Target, a class I SAM-dependent methyltransferase from Bacillales: MNTGLKQQLRESYDKESKSRNGQETQTWKVEERRIFADLLLRDNKKSLLDLGAGPGRDSLFFHQEGLSTLSLDLSPEMVGLCREKGLAAEVMSFDSLVFADESFDAAWALNSLLHVPKSEILNVLEGIKRVLRPGGLFFMGVYGGLDSEGVWEGDSYDPKRFFSFFTNEDIQETVSSVFHIERFHVVPPEVIGGSSFQSLIYENSLAGGGRLGSRMWEWA

Starting design, a 68-residue minibinder: DDDSDEDRRQIRDAEQEIAQLERQIADLRARMAADGGTDEEERRLNRLEGPLRIQRPLLGLYIARLAQ

The two are predicted to dock like this:
Amino acid sequence: MNTGLKQQLRESYDKESKSRNGQETQTWKVEERRIFADLLLRDNKKSLLDLGAGPGRDSLFFHQEGLSTLSLDLSPEMVGLCREKGLAAEVMSFDSLVFADESFDAAWALNSLLHVPKSEILNVLEGIKRVLRPGGLFFMGVYGGLDSEGVWEGDSYDPKRFFSFFTNEDIQETVSSVFHIERFHVVPPEVIGGSSFQSLIYENSLAGGGRLGSRMWEWA
Amino acid sequence: DDDSDEDRRQIRDAEQEIAQLERQIADLRARMAADGGTDEEERRLNRLEGPLRIQRPLLGLYIARLAQ
Repeated sequence: MNTGLKQQLRESYDKESKSRNGQETQTWKVEERRIFADLLLRDNKKSLLDLGAGPGRDSLFFHQEGLSTLSLDLSPEMVGLCREKGLAAEVMSFDSLVFADESFDAAWALNSLLHVPKSEILNVLEGIKRVLRPGGLFFMGVYGGLDSEGVWEGDSYDPKRFFSFFTNEDIQETVSSVFHIERFHVVPPEVIGGSSFQSLIYENSLAGGGRLGSRMWEWA
Repeated sequence: DDDSDEDRRQIRDAEQEIAQLERQIADLRARMAADGGTDEEERRLNRLEGPLRIQRPLLGLYIARLAQ
């Protein structure tokens, strides 16, 4: 992401940090993080990188489940809120991860990668893949279901935020070029009151897809 | 320079935490080799490895910041 975009996003989220810290997590998001936590614990995963952690609600959840977490956010105000919760947290852009290869067992990105321009998403995904151990798990959850990109003129944040939205087919196609998809789930507009939400779990596989088939999950 | 002092302190703190975790892991692995390794010892080993897998990347980050 270019410097101007990062600066605008930082400003928007800094201004809204206290408000977002006070918001309750929606029921369907709680379900998605429970599913991921159960997979991580079953597979004896030990560490998790939270990409765009915001005020740290999900990081705190994973930490309380027994995982060792590191919260990353572009917003210093958000990192401050994470640290107030007792979480390890650092200011960092997820498009410029400064970690050694294969450092983490898992990554969690809820509503953060939708701020990445479509032309840059593959580079960001490759950077996430680089820092994950082989067999590491990656969750990505974003609003989508349409093909659109740009500053959302209806946004209540100031400055208004840039968004990228993928159709269900395009997001799967894009990410499967980097990761093996373990699960794809769509929360429909009727449940969330608007757009769709795309929930994806990926495996960092050396062989790129296993023996005979998809490990896709079906979840309603 | 204040930023450099903070980075040096973070490096020192991370190095101390890593050394402590590595000593505890080494002691535990020696015990497991002697007694064949119990389920409880395996769970304890996992609890020590998690923090190590956060502190090592953080150490790298702090060193990179200082070298800038």

The site centered on the target strands carrying Ser47, Ser68 to Leu70, Glu90 and Val91. Nearby target loops supplied hydrophobic Met92, Phe99 and Phe104 and charged Lys46, Asp105 and Arg133. The binder lay across this surface with its second helix. All structures and effects on binding here were computed, not measured. Each step changed the reference, meaning the best binder up to that point.

Step 1 made P57A and L61N. According to the structural model, the pair greatly decreased binding, and it was dropped. Binder Pro57 had rested against target Phe99, Ser103 and Phe104, and binder Leu61 against target Glu90 and Met92. The variant could not be placed reliably, perhaps because polar asparagine was a poor substitute for leucine's hydrophobic packing.

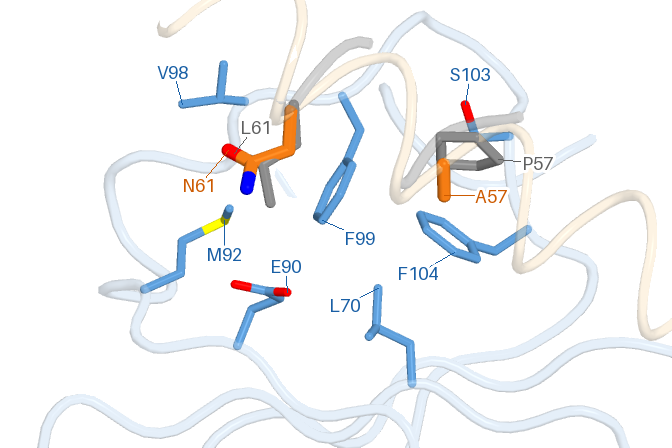
L61N and P57A overlaid on the earlier pose near target Met92, Phe99 and Phe104, with old side chains gray, new ones orange and target residues blue. Only one of the repeated predictions is pictured each time, with dashes for its possible hydrogen bonds; a bond that most other predictions lack is treated as absent in the text.

Step 2 combined N46D, R53I and P57A. Predicted recognition of the target improved, and this variant became the reference. Binder Asp46 kept the hydrogen bond to target Asn44 and added a salt bridge to target Lys46. Binder Ile53 packed against target Ser47, giving up arginine's bridge to target Asp105 but also its likely repulsion from target Lys46 and Arg133. Binder Ala57 still touched both phenylalanines, which pointed to L61N as the likelier problem in step 1.

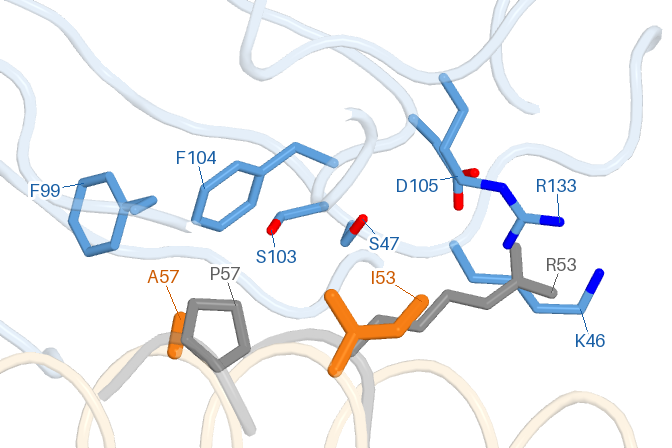
R53I and P57A with target Lys46, Ser47, Phe104 and Arg133.

Step 3, E49P, I54N and L58I versus the reference: predicted much weaker, and not kept. Binder Glu49 had paired with target Lys46, while binder Ile54 and Leu58 had covered target Ser68 to Leu70, Glu90 and Phe104. No dependable pose emerged. A proline within the helix and a polar residue in the packed center were both plausible causes.

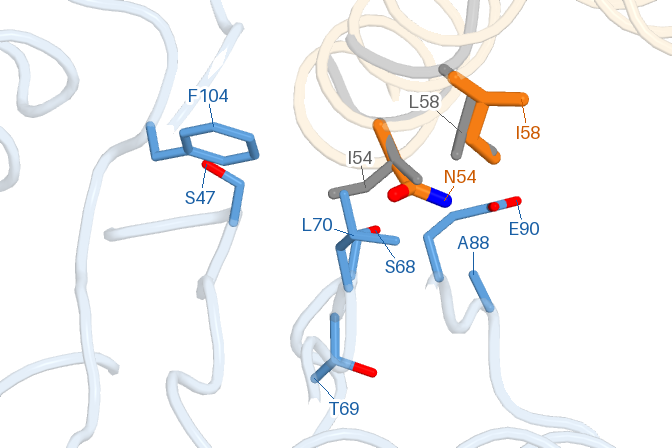
I54N and L58I overlaid on the earlier pose near target Ser68, Leu70 and Phe104.

Step 4 tried E49R and A57V, which decreased binding in the model and were discarded. Binder Arg49 replaced a salt bridge to target Lys46 with neighboring positive charges. Binder Val57 reached the same phenylalanines as alanine, but binder Ile54 lost target Thr69 and binder Leu58 lost target Glu90, suggesting a shifted helix.

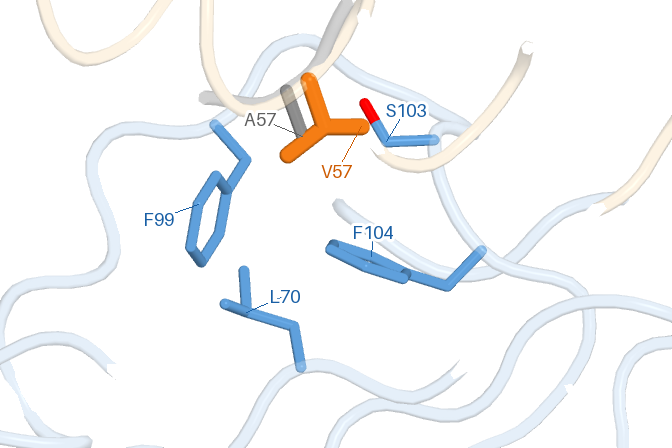
A57V beside target Phe99 and Phe104.

Step 5 made A26S and G37A. Computed recognition was about equal to that of the reference, which stayed. Neither binder position, one in the first helix and one in the loop, held a steady target contact before or after.

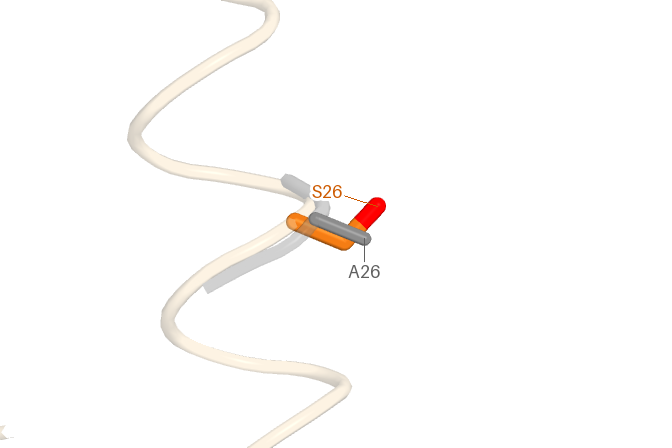
A26S, with no target residue near enough to draw.

Step 6, L58F and R65I versus the reference: far weaker by prediction, and dropped. Binder Leu58 had fitted against target Leu70 and Glu90, and binder Arg65 had formed a salt bridge to that glutamate and a hydrogen bond to the target Val91 backbone. The variant's placement was uncertain. Isoleucine could make neither polar link, and phenylalanine may have been too bulky.

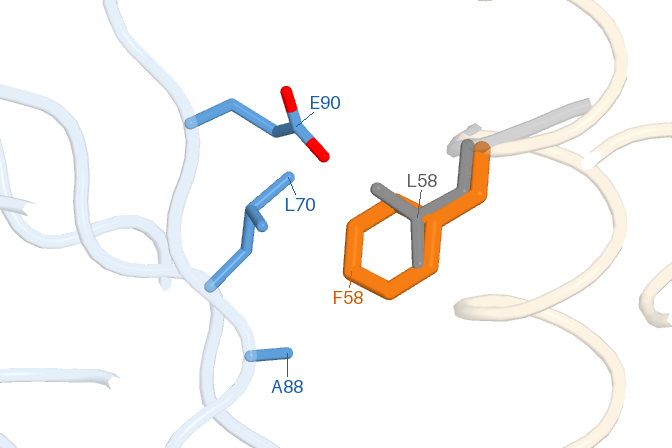
L58F overlaid on the earlier pose near target Leu70, Ala88 and Glu90.

Step 7 introduced Q10E, L61A and R65V. Modelled binding fell sharply, so the reference stood. Binder Ala61 touched target Phe99 instead of Glu90 and Met92, while binder Val65 lost arginine's links and binder Glu10 lost glutamine's faint contact with target Glu90. Binder Ile54 also left target Thr69. Stripping the contacts around target Glu90 probably explained much of the loss.

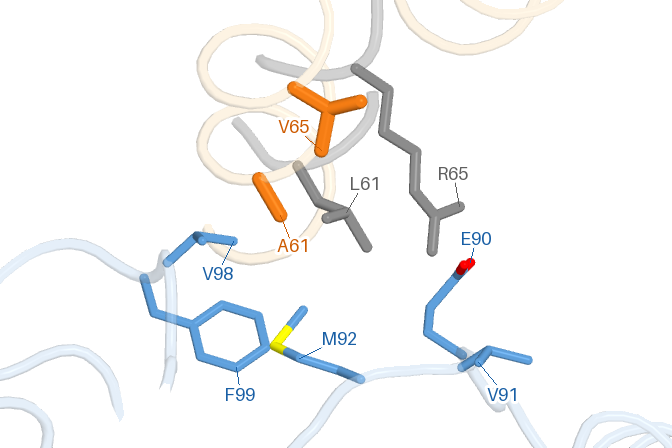
L61A and R65V with target Glu90, Val91, Met92 and Phe99.

Step 8 made P51Q and A64V. Recognition was predicted to improve, and both were carried forward. Binder Pro51 had only grazed target Ser68, whereas binder Gln51 and Arg47 now both made backbone hydrogen bonds with it. Proline lacks an amide hydrogen, so its removal may have let this turn settle. Binder Val64 had no steady contact, but binder Ile54 regained target Leu70 and binder Leu61 reached target Val98.

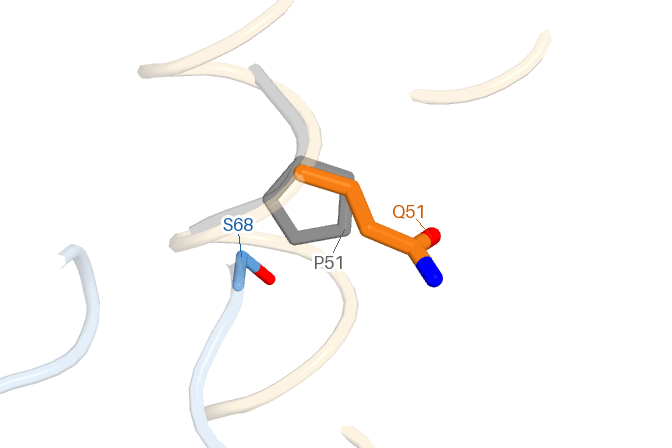
P51Q beside target Ser68.

Step 9, Q10R and G50S versus the reference: computed to be much weaker, and set aside. Binder Arg10 sat near the like charge of target Arg83. Binder Gly50 had skimmed target Lys46, Ser47 and Ser68, and its replacement packed against the lysine and hydrogen-bonded to target Ser68. However, binder Arg47, Glu49 and Ala57 lost their Ser68 bond, Lys46 bridge and Phe104 contact on the target, respectively. Even a small side chain may have wedged the surfaces apart.

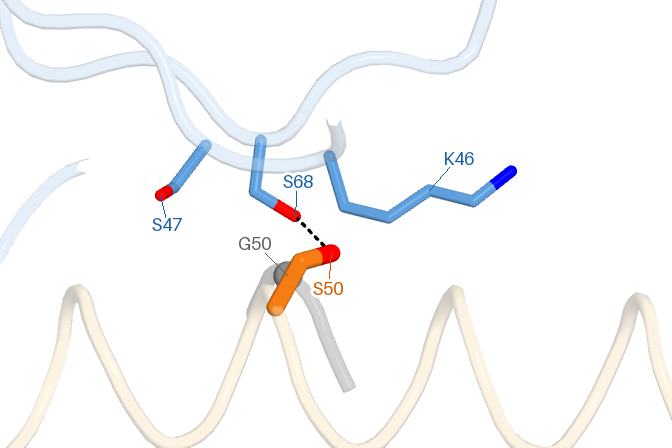
G50S with target Lys46, Ser47 and Ser68.

Step 10 combined D2P, Q10K and D46S. According to the model, they increased binding, giving a new reference. Binder position 2 stayed off the target, and binder Lys10 approached target Arg83. Binder Asp46, by then merely packing against target Lys46, became a serine that hardly reached it. These contacts did not explain the gain.

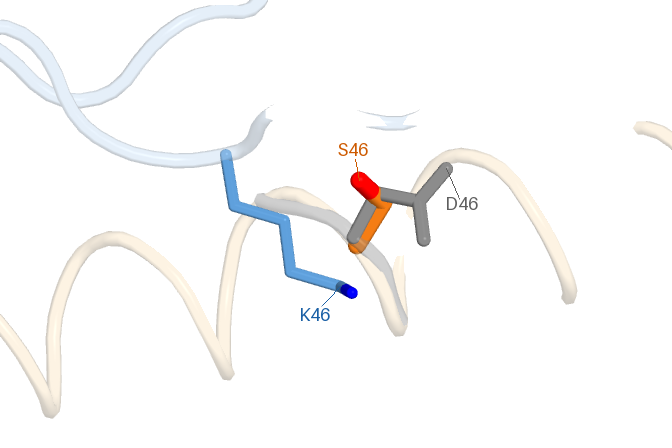
D46S beside target Lys46.

Step 11 made D7L and E40P. This variant's predicted recognition surpassed that of the reference, and it was adopted. Neither binder position had a steady target contact in either form, so the interface offered no explanation.

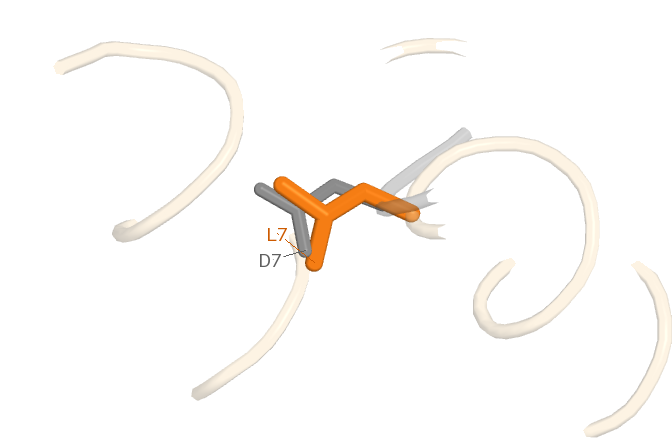
D7L, with no target residue within drawing range.

Step 12, K10D, Q51K and Y62R versus the reference: predicted weaker, and not retained. Binder Asp10 removed the like charge near target Arg83, and binder Lys51 kept the backbone bond to target Ser68. Binder Tyr62 had both packed against and hydrogen-bonded to target Glu90, whereas arginine offered only a salt bridge. Losing the ring may have cost more than the charge pair returned.

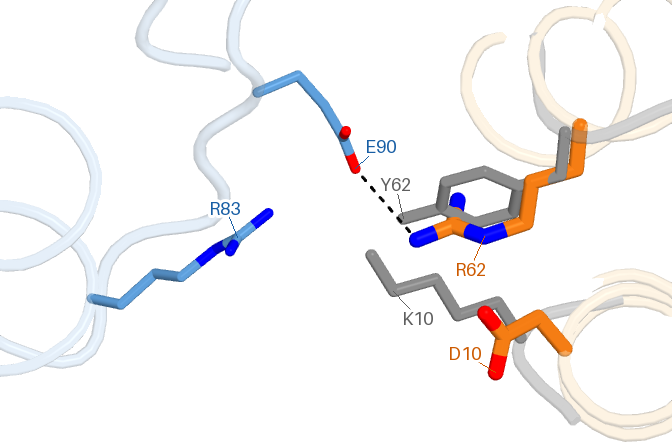
Y62R and K10D with target Arg83 and Glu90.

Step 13 tried M32I, D35N and Q51K, which left modelled binding essentially unaffected and were not adopted. Binder positions 32 and 35 remained off the target. Binder Lys51 again preserved the bond to target Ser68, as expected for a backbone interaction.

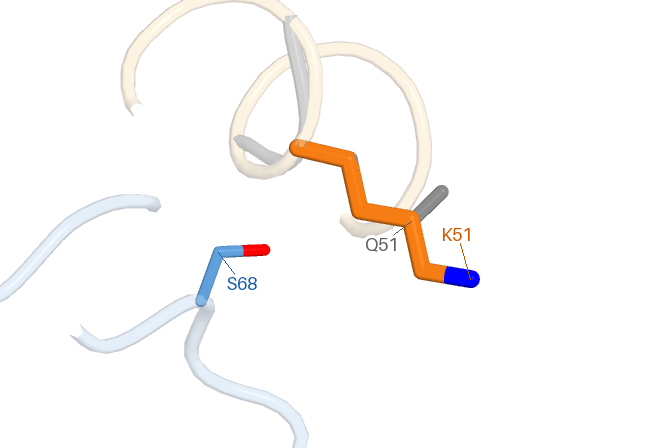
Q51K beside target Ser68.

Step 14 made Q51N, I53K and Y62R. Computed recognition was far poorer than in the reference, which was kept. Binder Asn51 added a hydrogen bond to target Ser68. Binder Lys53 retained isoleucine's packing against target Ser47 and Arg133 and bridged to target Asp105, but returned a positive charge to that arginine's side. Binder Arg62 again traded ring packing for a salt bridge. The new polar links apparently could not offset these costs.

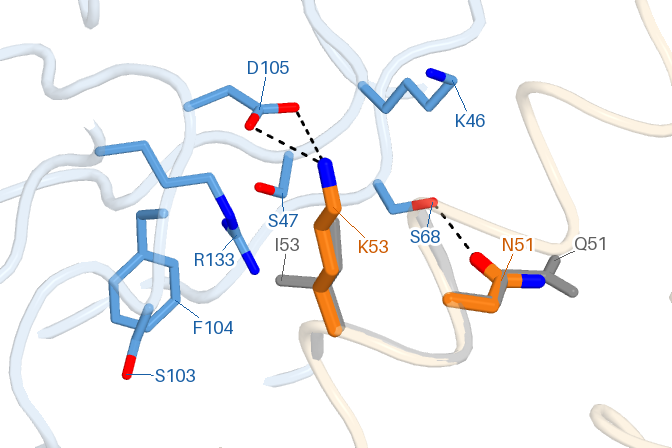
I53K and Q51N with target Ser47, Ser68, Asp105 and Arg133.

Step 15, I54L and Y62R versus the reference: much weaker in the prediction, and discarded. Binder Ile54 had spanned target Ser68, Thr69, Leu70 and Phe104, but leucine met only target Leu70 and Ala88. Binder Arg62 behaved as before, and a backbone bond from binder Gly50 to target Ser68 did not compensate. The drop exceeded that of step 12, suggesting that shape mattered at binder position 54.

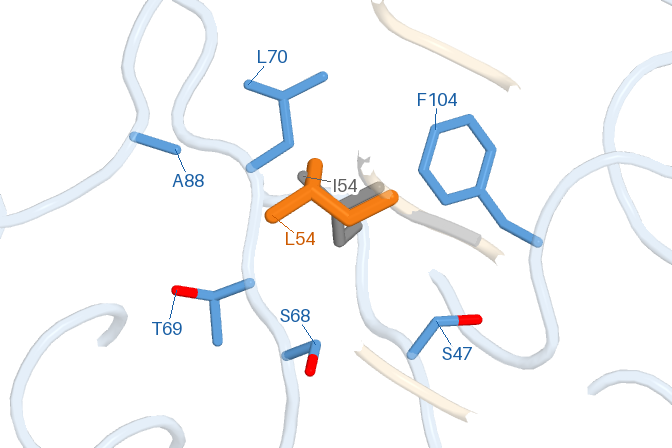
I54L among target Ser68, Leu70, Ala88 and Phe104.

Step 16 introduced Q51R and I54H. The model indicated a large decrease in binding, and the reference stayed. There was no trustworthy pose from which to read contacts. Binder position 51 had tolerated lysine, so the likelier cause was a polar histidine ring where isoleucine had fitted against target Leu70 and Phe104.

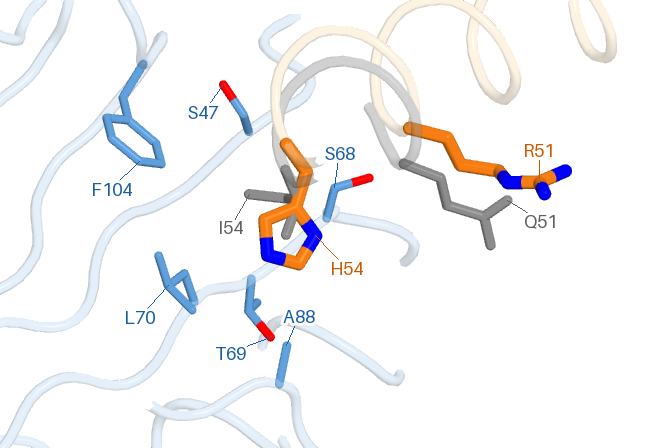
I54H and Q51R overlaid on the earlier pose near target Ser68, Leu70 and Phe104.

The best design came from step 11 and carried D2P, D7L, Q10K, E40P, N46S, P51Q, R53I, P57A and A64V. It was predicted to bind far better than the start, with a confidently modelled interface in which binder Val64 also reached target Val98.

Final sequence: DPDSDELRRKIRDAEQEIAQLERQIADLRARMAADGGTDPEERRLSRLEGQLIIQRALLGLYIVRLAQ

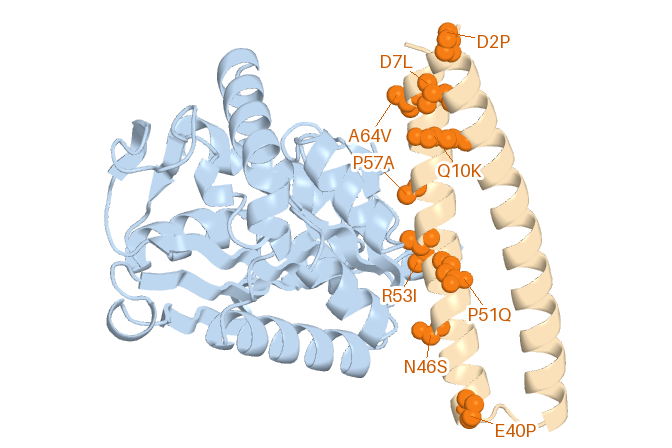
The final complex, with the target pale blue, the binder pale orange and side chains that differ from the start as orange spheres.

Because changes came in groups, preferences at single positions remained inferences. The predictions favored a helix with a hydrophobic center: binder Ile54 against target Leu70 and Phe104, small binder Ala57 against target Phe99 and Phe104, and binder Leu58 and Leu61 across target Leu70, Glu90, Met92 and Val98. Beside target Ser68, they favored glycine at binder position 50 and a non-proline residue such as glutamine at 51. Polar anchors flanked this center, with binder Glu49 facing target Lys46, and binder Tyr62 and Arg65 holding target Glu90. On the binder, the predictions disfavored variants with positive charge at 49 or 53, added bulk at 50 or 58, a polar or differently branched residue at 54, a small or polar one at 61, or the loss of Tyr62 or Arg65.